# Changes to a minibinder against a flavin reductase-like protein

The target was a flavin reductase like domain-containing protein from Streptomycetaceae, possibly a single domain of it.

Target sequence: MNSVYAAAPELGTEACRSLYRKLAAGVTVVTTCGLDGEPQGLTASSVTTLSLRPPMMLVCLATGSGTLAAIRTRRAFAIHLLRAEQTALAAAFASSSGTGKFAGVEFQWALGIPVLPGTMGWATCALADERRYGDHSVVVGSVISVSDGKGEPLIWHDRRFRELSARERRDAFAEN

Starting 75-residue binder: DDDDDDDREYILGKEALLEYLREQGLSEEVIEKIIKFIKKFNEDPSDPDQFRLTPKAARKVFAYIDALIAYYRKR

In silico complex, binder last:
């Protein structure tokens, strides 16, 4: 040990941000509903599947998020996988404006929360757990229902919306 | 009445739904009413673990569930 562990400098946030931008992720919109019946939502790329037995997913939300606060009271939320052509929808739910996000957005009510029927697919979730880690909370959902639709995914990578190529790479072991 | 989502399928997990409805405070009697209602629309009765619904059926089912939750929340 050639250093004082307690005095070791922390890794700078810009170095982490530079790395994190390279982690490609599917774009989602997370929705819920406030106590006044007002729909809430935000764009998120920190979503993953967690379990099949039982079916569970998770999303990471900033600790100050109004959507996180609404999830705590509603105890339900939905996760929507966006299609490649839905960049306008992604941008609308990424904005900081709390009101008007749903203006002009078609949605339906399911289990007291809004669902967005035009997306590539969605899951409605009951809140199973929430735990804070640093400046975000991991929000775990028990999947109640799914609707699987059509389309190719919208991707977030290097601060850009991207889409998958129509071409598949040939498997090196495939027939010749 | 133009519902453009008629092509999607909705899959509703039975156990997850039951756990959610109990968490919402509904009695087993009310939950049985909900399950009976869902079964009227279920397109795959051979699967005991889930319900398969058309988009139109799902809207009716969710509206029914949401109304009952709201009604019994006031009690």
């Amino acid at each position: 040990m050639n250093s004082v562990y307690a005095a070791a400098p922390e890794l700078g946030t810009e170095a982490c941000r530079s790395l994190y931008r390279k982690l490609a992720a599917g774009v989602t919109v997370v929705t819920t509903c406030g106590l006044d019946g007002e729909p809430q939502g935000l764009t998120a790329s920190s979503v993953t599947t967690l379990s099949l037995r039982p079916p569970m997913m998770l999303v990471c939300l900033a600790t100050g998020s109004g959507t996180l606060a609404a999830i705590r009271t509603r105890r339900a939320f939905a996760i929507h996988l966006l299609r490649a052509e839905q960049t306008a929808l992604a941008a609308a739910f990424a904005s900081s404006s709390g009101t008007g996000k749903f203006a002009g957005v078609e949605f339906q009510w399911a289990l007291g929360i809004p669902v967005l029927p035009g997306t590539m697919g969605w899951a409605t979730c009951a809140l199973a757990d929430e735990r804070r880690y640093g400046d975000h909370s991991v929000v775990v959902g028990s999947v109640i229902s799914v609707s699987d639709g059509k389309g190719e995914p919208l991707i977030w990578h290097d601060r850009r919306f991207r889409e998958l190529s129509a071409r598949e790479r040939r498997d090196a072991f495939a027939e010749n | 009445d133009d519902d453009d989502d008629d092509d999607r399928e909705y899959i509703l997990g039975k156990e997850a739904l039951l756990e959610y409805l109990r968490e919402q405070g509904l009695s087993e009697e009310v939950i049985e009413k909900i399950i009976k209602f869902i079964k009227k629309f279920n397109e795959d009765p051979s699967d005991p673990d889930q319900f398969r619904l058309t988009p139109k059926a799902a809207r009716k089912v969710f509206a029914y569930i949401d109304a009952l939750i709201a009604y019994y929340r006031k009690r």

The site comprised the target strand from V143 to D148, a hydrophobic patch around A76, L111 and I144, and neighbouring loops. All structures, and every gain, loss or tie described here, were computed rather than measured. Each design was made from, and compared with, the best so far, called the incumbent. Changed positions belong to the binder, and their contact partners to the target.

(1) The changes were R to N at position 8, R to S at 59 and D to F at 66. R8 had hydrogen-bonded to the backbone of P117 and T119, D66 to that of L111 and G112, and R59 had touched Q108. The modelled interface deteriorated sharply, leaving no reliable placement. Loss of the backbone bonds was a plausible cause.

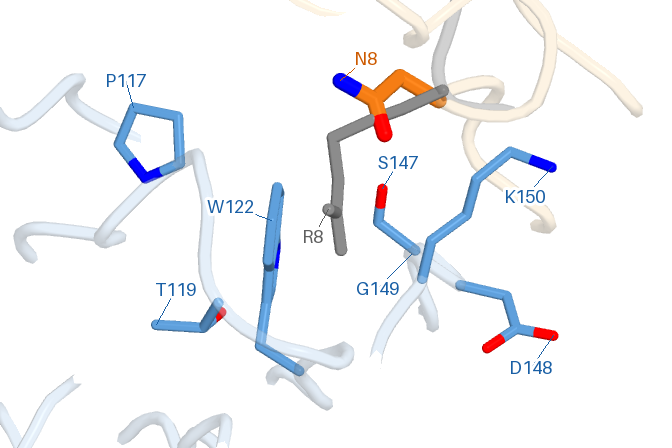
R to N at position 8 near target P117 and T119, with the old side chain gray, the new one orange and target residues blue. Only one of the repeated predictions is pictured each time, with dashes for its possible hydrogen bonds; the discussion ignores those that don't recur across predictions.

(2) This design changed Y to M at position 20, E to L at 23 and D to K at 66. Y20 had covered the hydrophobic patch, E23 had paired with R75, and D66 had held the L111 loop. A large deterioration followed. The binder could not be placed confidently, perhaps because several anchors were altered together.

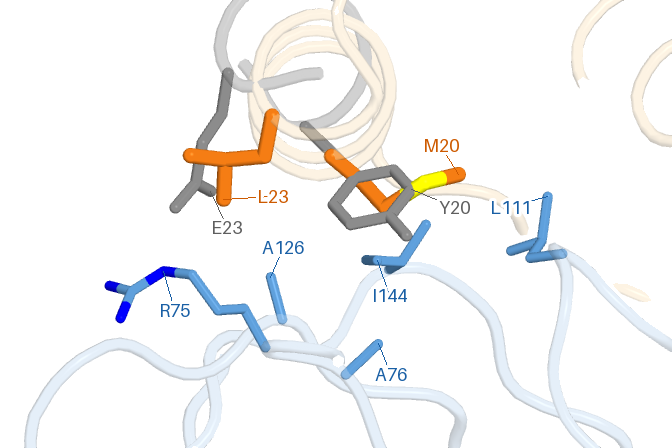
Y to M at position 20 and E to L at 23, near target R75, L111 and I144.

(3) Next came D to Y at position 5, R to S at 8 and G to T at 13. D5 had grazed P117, R8 had bonded to that loop, and G13 had paired with the I144 backbone. The modelled interface deteriorated. Y5 brushed G118, S8 bonded to D148, and T13 added contacts with target P55 and V143, apparently too little to replace the arginine's bonds.

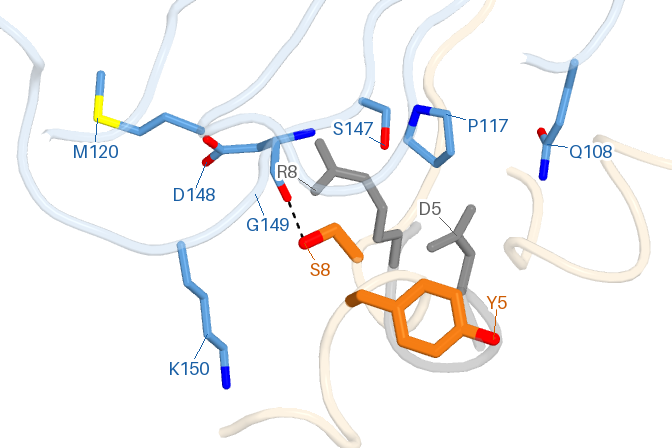
R to S at position 8 and D to Y at 5, near target P117 and D148.

(4) The design combined I to V at position 11, L to Y at 17 and I to F at 65, replacing residues that lay against V146, I144 and L111, respectively. The modelled interface deteriorated greatly. No dependable pose emerged; the two new rings may have crowded the patch.

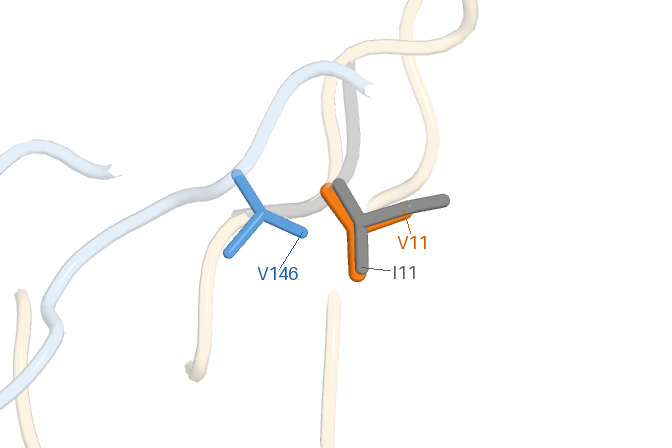
I to V at position 11, beside target V146.

(5) Y to F at position 20 and D to E at 66 altered the ring on the hydrophobic patch and the acid bonded to L111 and G112. The modelled interface deteriorated. F20 kept the packing, whereas E66 merely touched G112, suggesting that the longer acid fitted the loop poorly, although the missing hydroxyl could also have mattered.

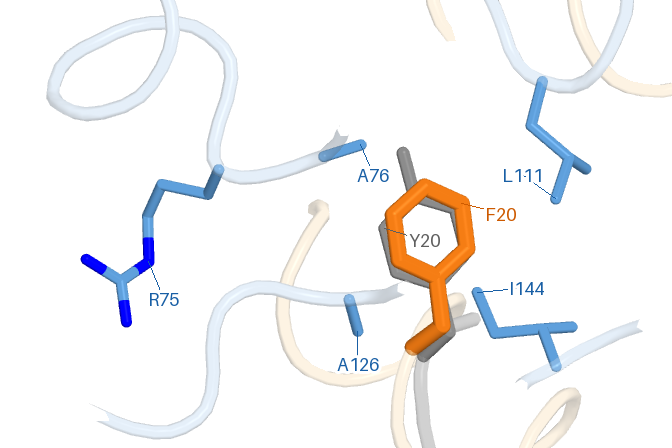
Y to F at position 20, among target A76, L111, A126 and I144.

(6) The changes were E to I at position 9, whose backbone had bonded to S147, and R to N at 73, which had sat near the like-charged R74. The modelled interface was essentially unchanged in quality. I9 paired with the D148 backbone and N73 made no lasting contact, so the charge repulsion was probably minor.

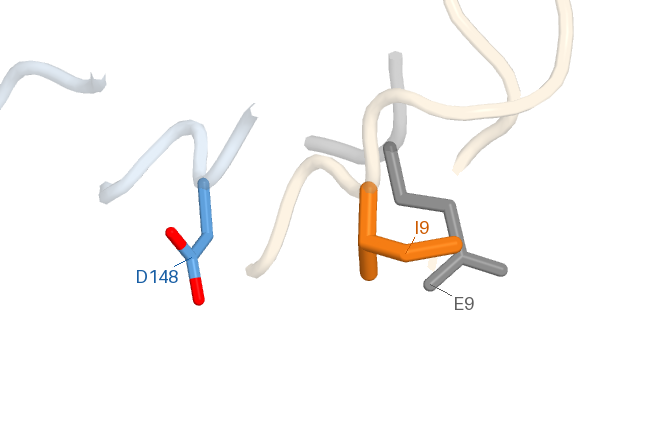
E to I at position 9, beside target D148.

(7) R to L at position 8 accompanied L to W at 17 and I to W at 65. The original residues had contacted the P117 loop, I144 and L111, respectively. Deterioration was severe. L8 could not form the loop bonds, and although both tryptophans reached the patch, binder I11 lost its packing against V146, possibly displaced by their bulk.

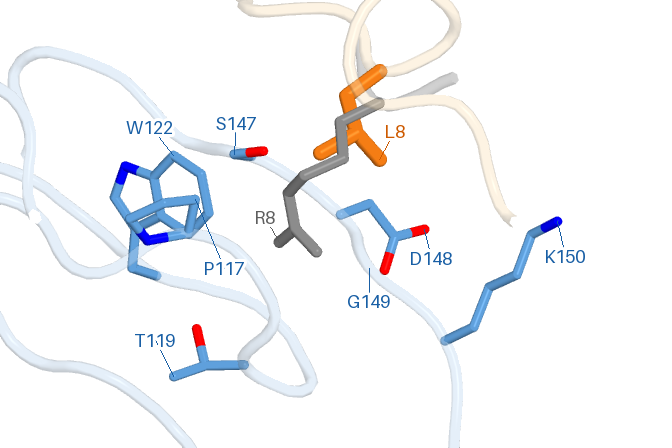
R to L at position 8, near target P117, T119 and S147.

(8) This design changed Y to N at position 10 and I to Y at 11. Y10 had bonded to Q108 and rested against W122 and S147, while I11 had paired with V146. The modelled interface improved, and the design became the incumbent. N10 hydrogen-bonded to S147, Y11 kept the V146 contacts, and binder Y20 gained a bond to the L111 backbone. The strand may have seated better, though neither change was tested alone.

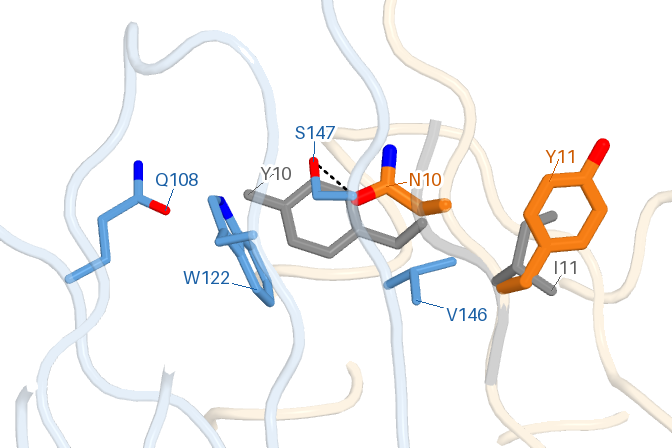
Y to N at position 10 and I to Y at 11, near target W122, V146 and S147.

(9) E to Y at position 9, Y to W at 11 and I to F at 65 replaced the partners of D148, V146 and L111. The modelled interface deteriorated markedly. Those contacts survived, but binder R8 lost its bonds to T119 and S147, and binder D66 its packing on L111. The larger rings may have shifted their neighbours.

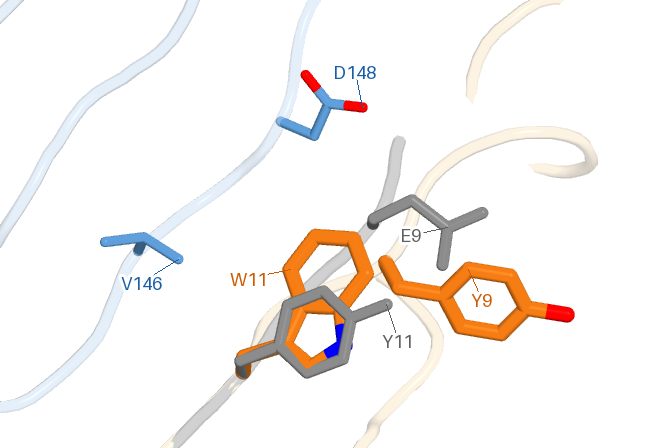
Y to W at position 11 and E to Y at 9, beside target V146 and D148.

(10) The changes were Y to F at position 11, A to I at 16 and Y to A at 20, where the old residues had met V146, I144 and the whole patch, respectively. The result was a large deterioration. F11 kept its contacts and I16 added S142, but A20 scarcely reached I144, making the uncovered patch the likeliest cause.

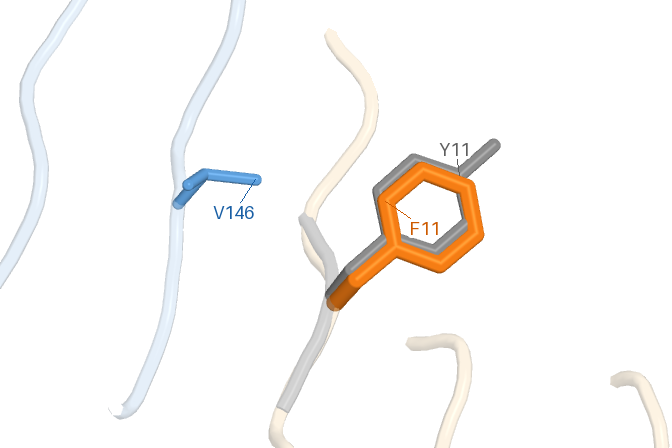
Y to F at position 11, beside target V146.

(11) Next came N to V at position 10, L to T at 12 and F to I at 62. N10 had bonded to S147, L12 had touched I144 and S145, and F62 had covered A110 and L111. The modelled interface deteriorated steeply. V10 touched W122, T12 bonded to S145, and I62 reached only A110. Lost bonds to S147 and D148, together with thinner packing, probably contributed.

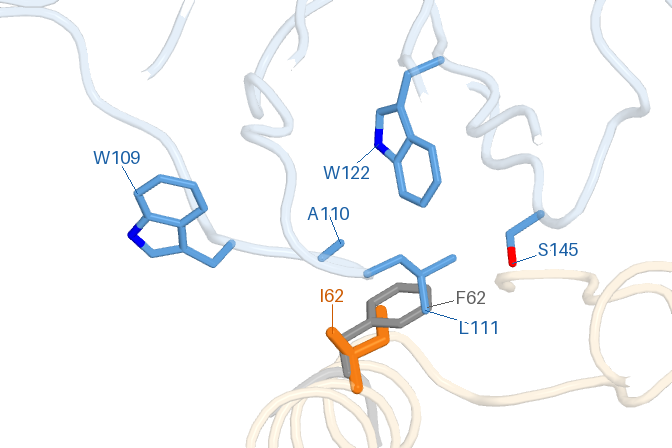
F to I at position 62, near target A110, L111 and W122.

(12) The design combined L to I at position 17, Y to S at 20 and R to K at 59, previously in contact with I144, the patch and Q108. The modelled interface deteriorated. I17 moved to L111 and K59 retained Q108, but S20 only grazed I144 and binder E23 lost its salt bridge to R75. A small residue again seemed insufficient at position 20.

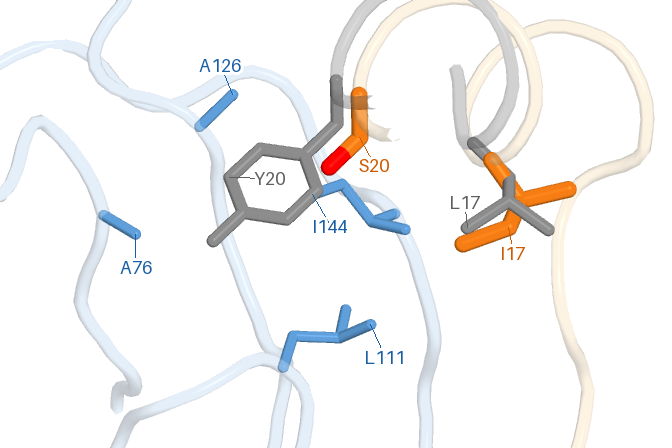
Y to S at position 20 and L to I at 17, near target L111 and I144.

(13) The changes were L to I at position 12, L to I at 18 and E to D at 23. L12 had touched I144 and S145, L18 had lacked a steady partner, and E23 had paired with R75. The modelled interface improved, and all three were carried forward. I12 touched only S145, I18 stayed off the target, and D23 kept the salt bridge; these contacts did not explain the gain.

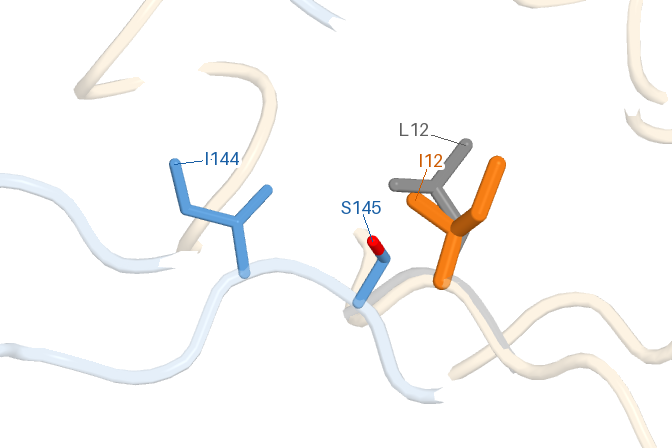
L to I at position 12, beside target I144 and S145.

(14) R to Q at position 8, Y to I at 11 and I to N at 12 replaced residues contacting the P117 loop and the strand from S145 to S147. The modelled interface deteriorated drastically, and the binder's placement became uncertain. Weakening the loop and strand contacts together may have been responsible.

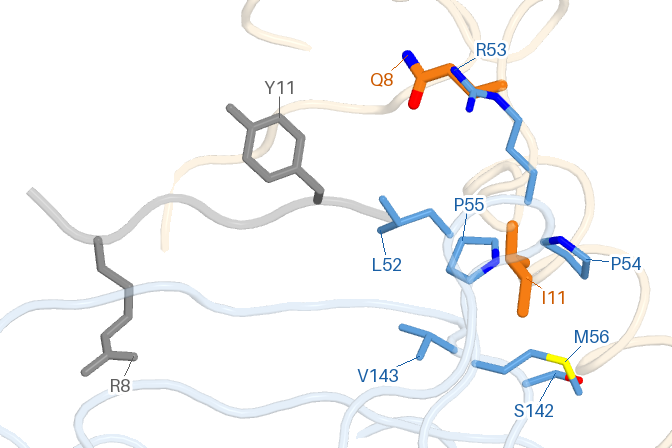
R to Q at position 8 and Y to I at 11, overlaid on the earlier design's pose, with target R53, P55 and V143.

(15) This design changed N to H at position 10, the partner of S147, and P to G at 55, which had no stable contact. The modelled interface held about level. H10 kept the S147 bond and added W122, while binder D5 reached P117 and G118. Losses elsewhere, including the salt bridge from binder D7 to K150, may have offset these gains.

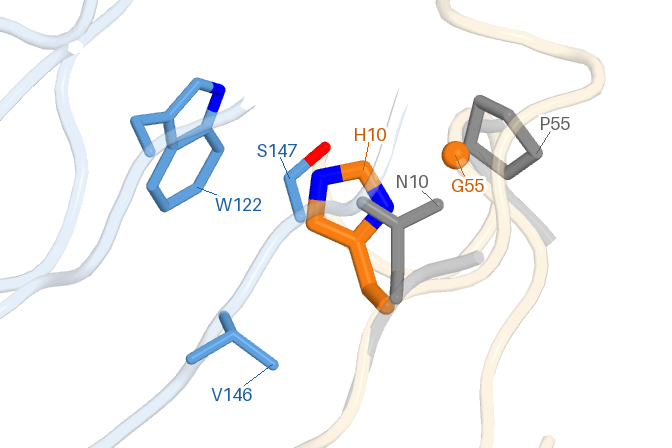
N to H at position 10 and P to G at 55, with target W122 and S147.

(16) D to E at position 5 and K to A at 36 altered two residues without persistent target contacts. The modelled interface neither improved nor deteriorated appreciably. Neither replacement engaged the target, which probably explained the tie.

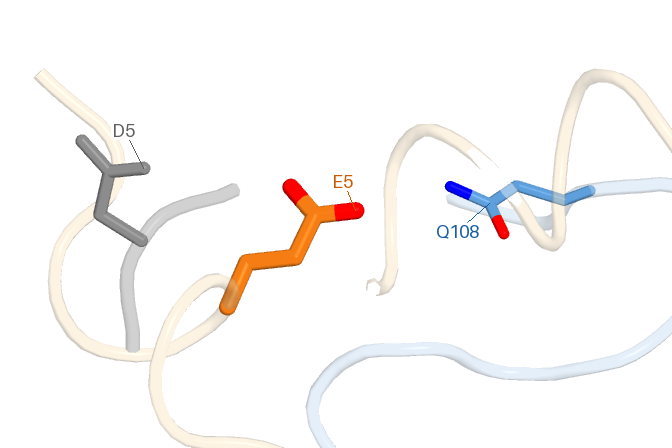
D to E at position 5, with the old binder overlaid on the new pose and target Q108 shown.

(17) The changes were D to E at position 5, D to N at 7 and P to G at 55. Only D7 had held a steady contact, its salt bridge to K150. The modelled interface improved, giving a new incumbent. E5 lay against P117 and bonded to the G118 backbone, N7 and G55 had no regular partners, and binder F62 gained W122. Closer loop engagement may have helped, but the changes at 5 and 55 had each appeared in a tie, and N7 was never isolated.

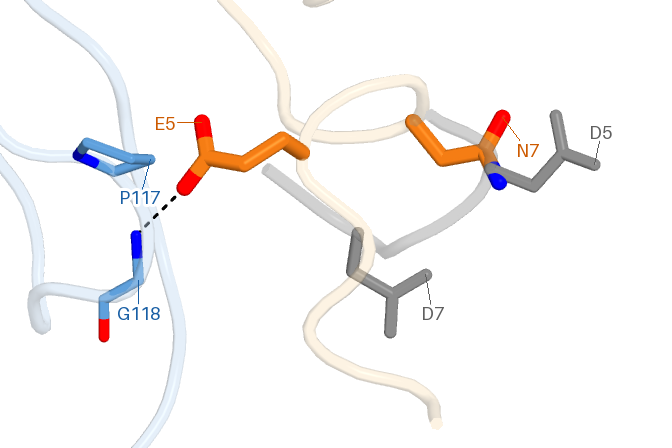
D to E at position 5 and D to N at 7, near target P117 and G118, with the old binder overlaid on the new pose.

Design 17 was the best overall, accumulating the changes of designs 8, 13 and 17. Its interface was confidently predicted and greatly improved over the start.

Final sequence: DDDDEDNRENYIGKEALIEYLRDQGLSEEVIEKIIKFIKKFNEDPSDPDQFRLTGKAARKVFAYIDALIAYYRKR

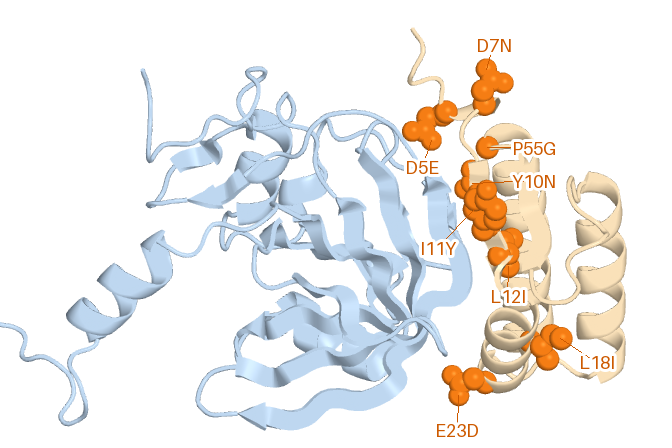
The final complex, with the target pale blue, the binder pale orange and side chains differing from the start as orange spheres.

The predictions favored a binder strand whose positions 9, 11 and 13 paired with the backbone of target D148, V146 and I144. Along it, they preferred a hydrogen-bonding partner for S147 at position 10 (N or H), tyrosine at 11 and an aliphatic residue at 12. Binder Y20, F62 and I65 covered the hydrophobic patch, flanked by R8 and D66 bonding to loop backbones and an acid at 23 facing target R75. Designs that replaced R8 or D66, shrank Y20, or put aromatic rings at 17 or 65 all fared worse, although each carried other changes too.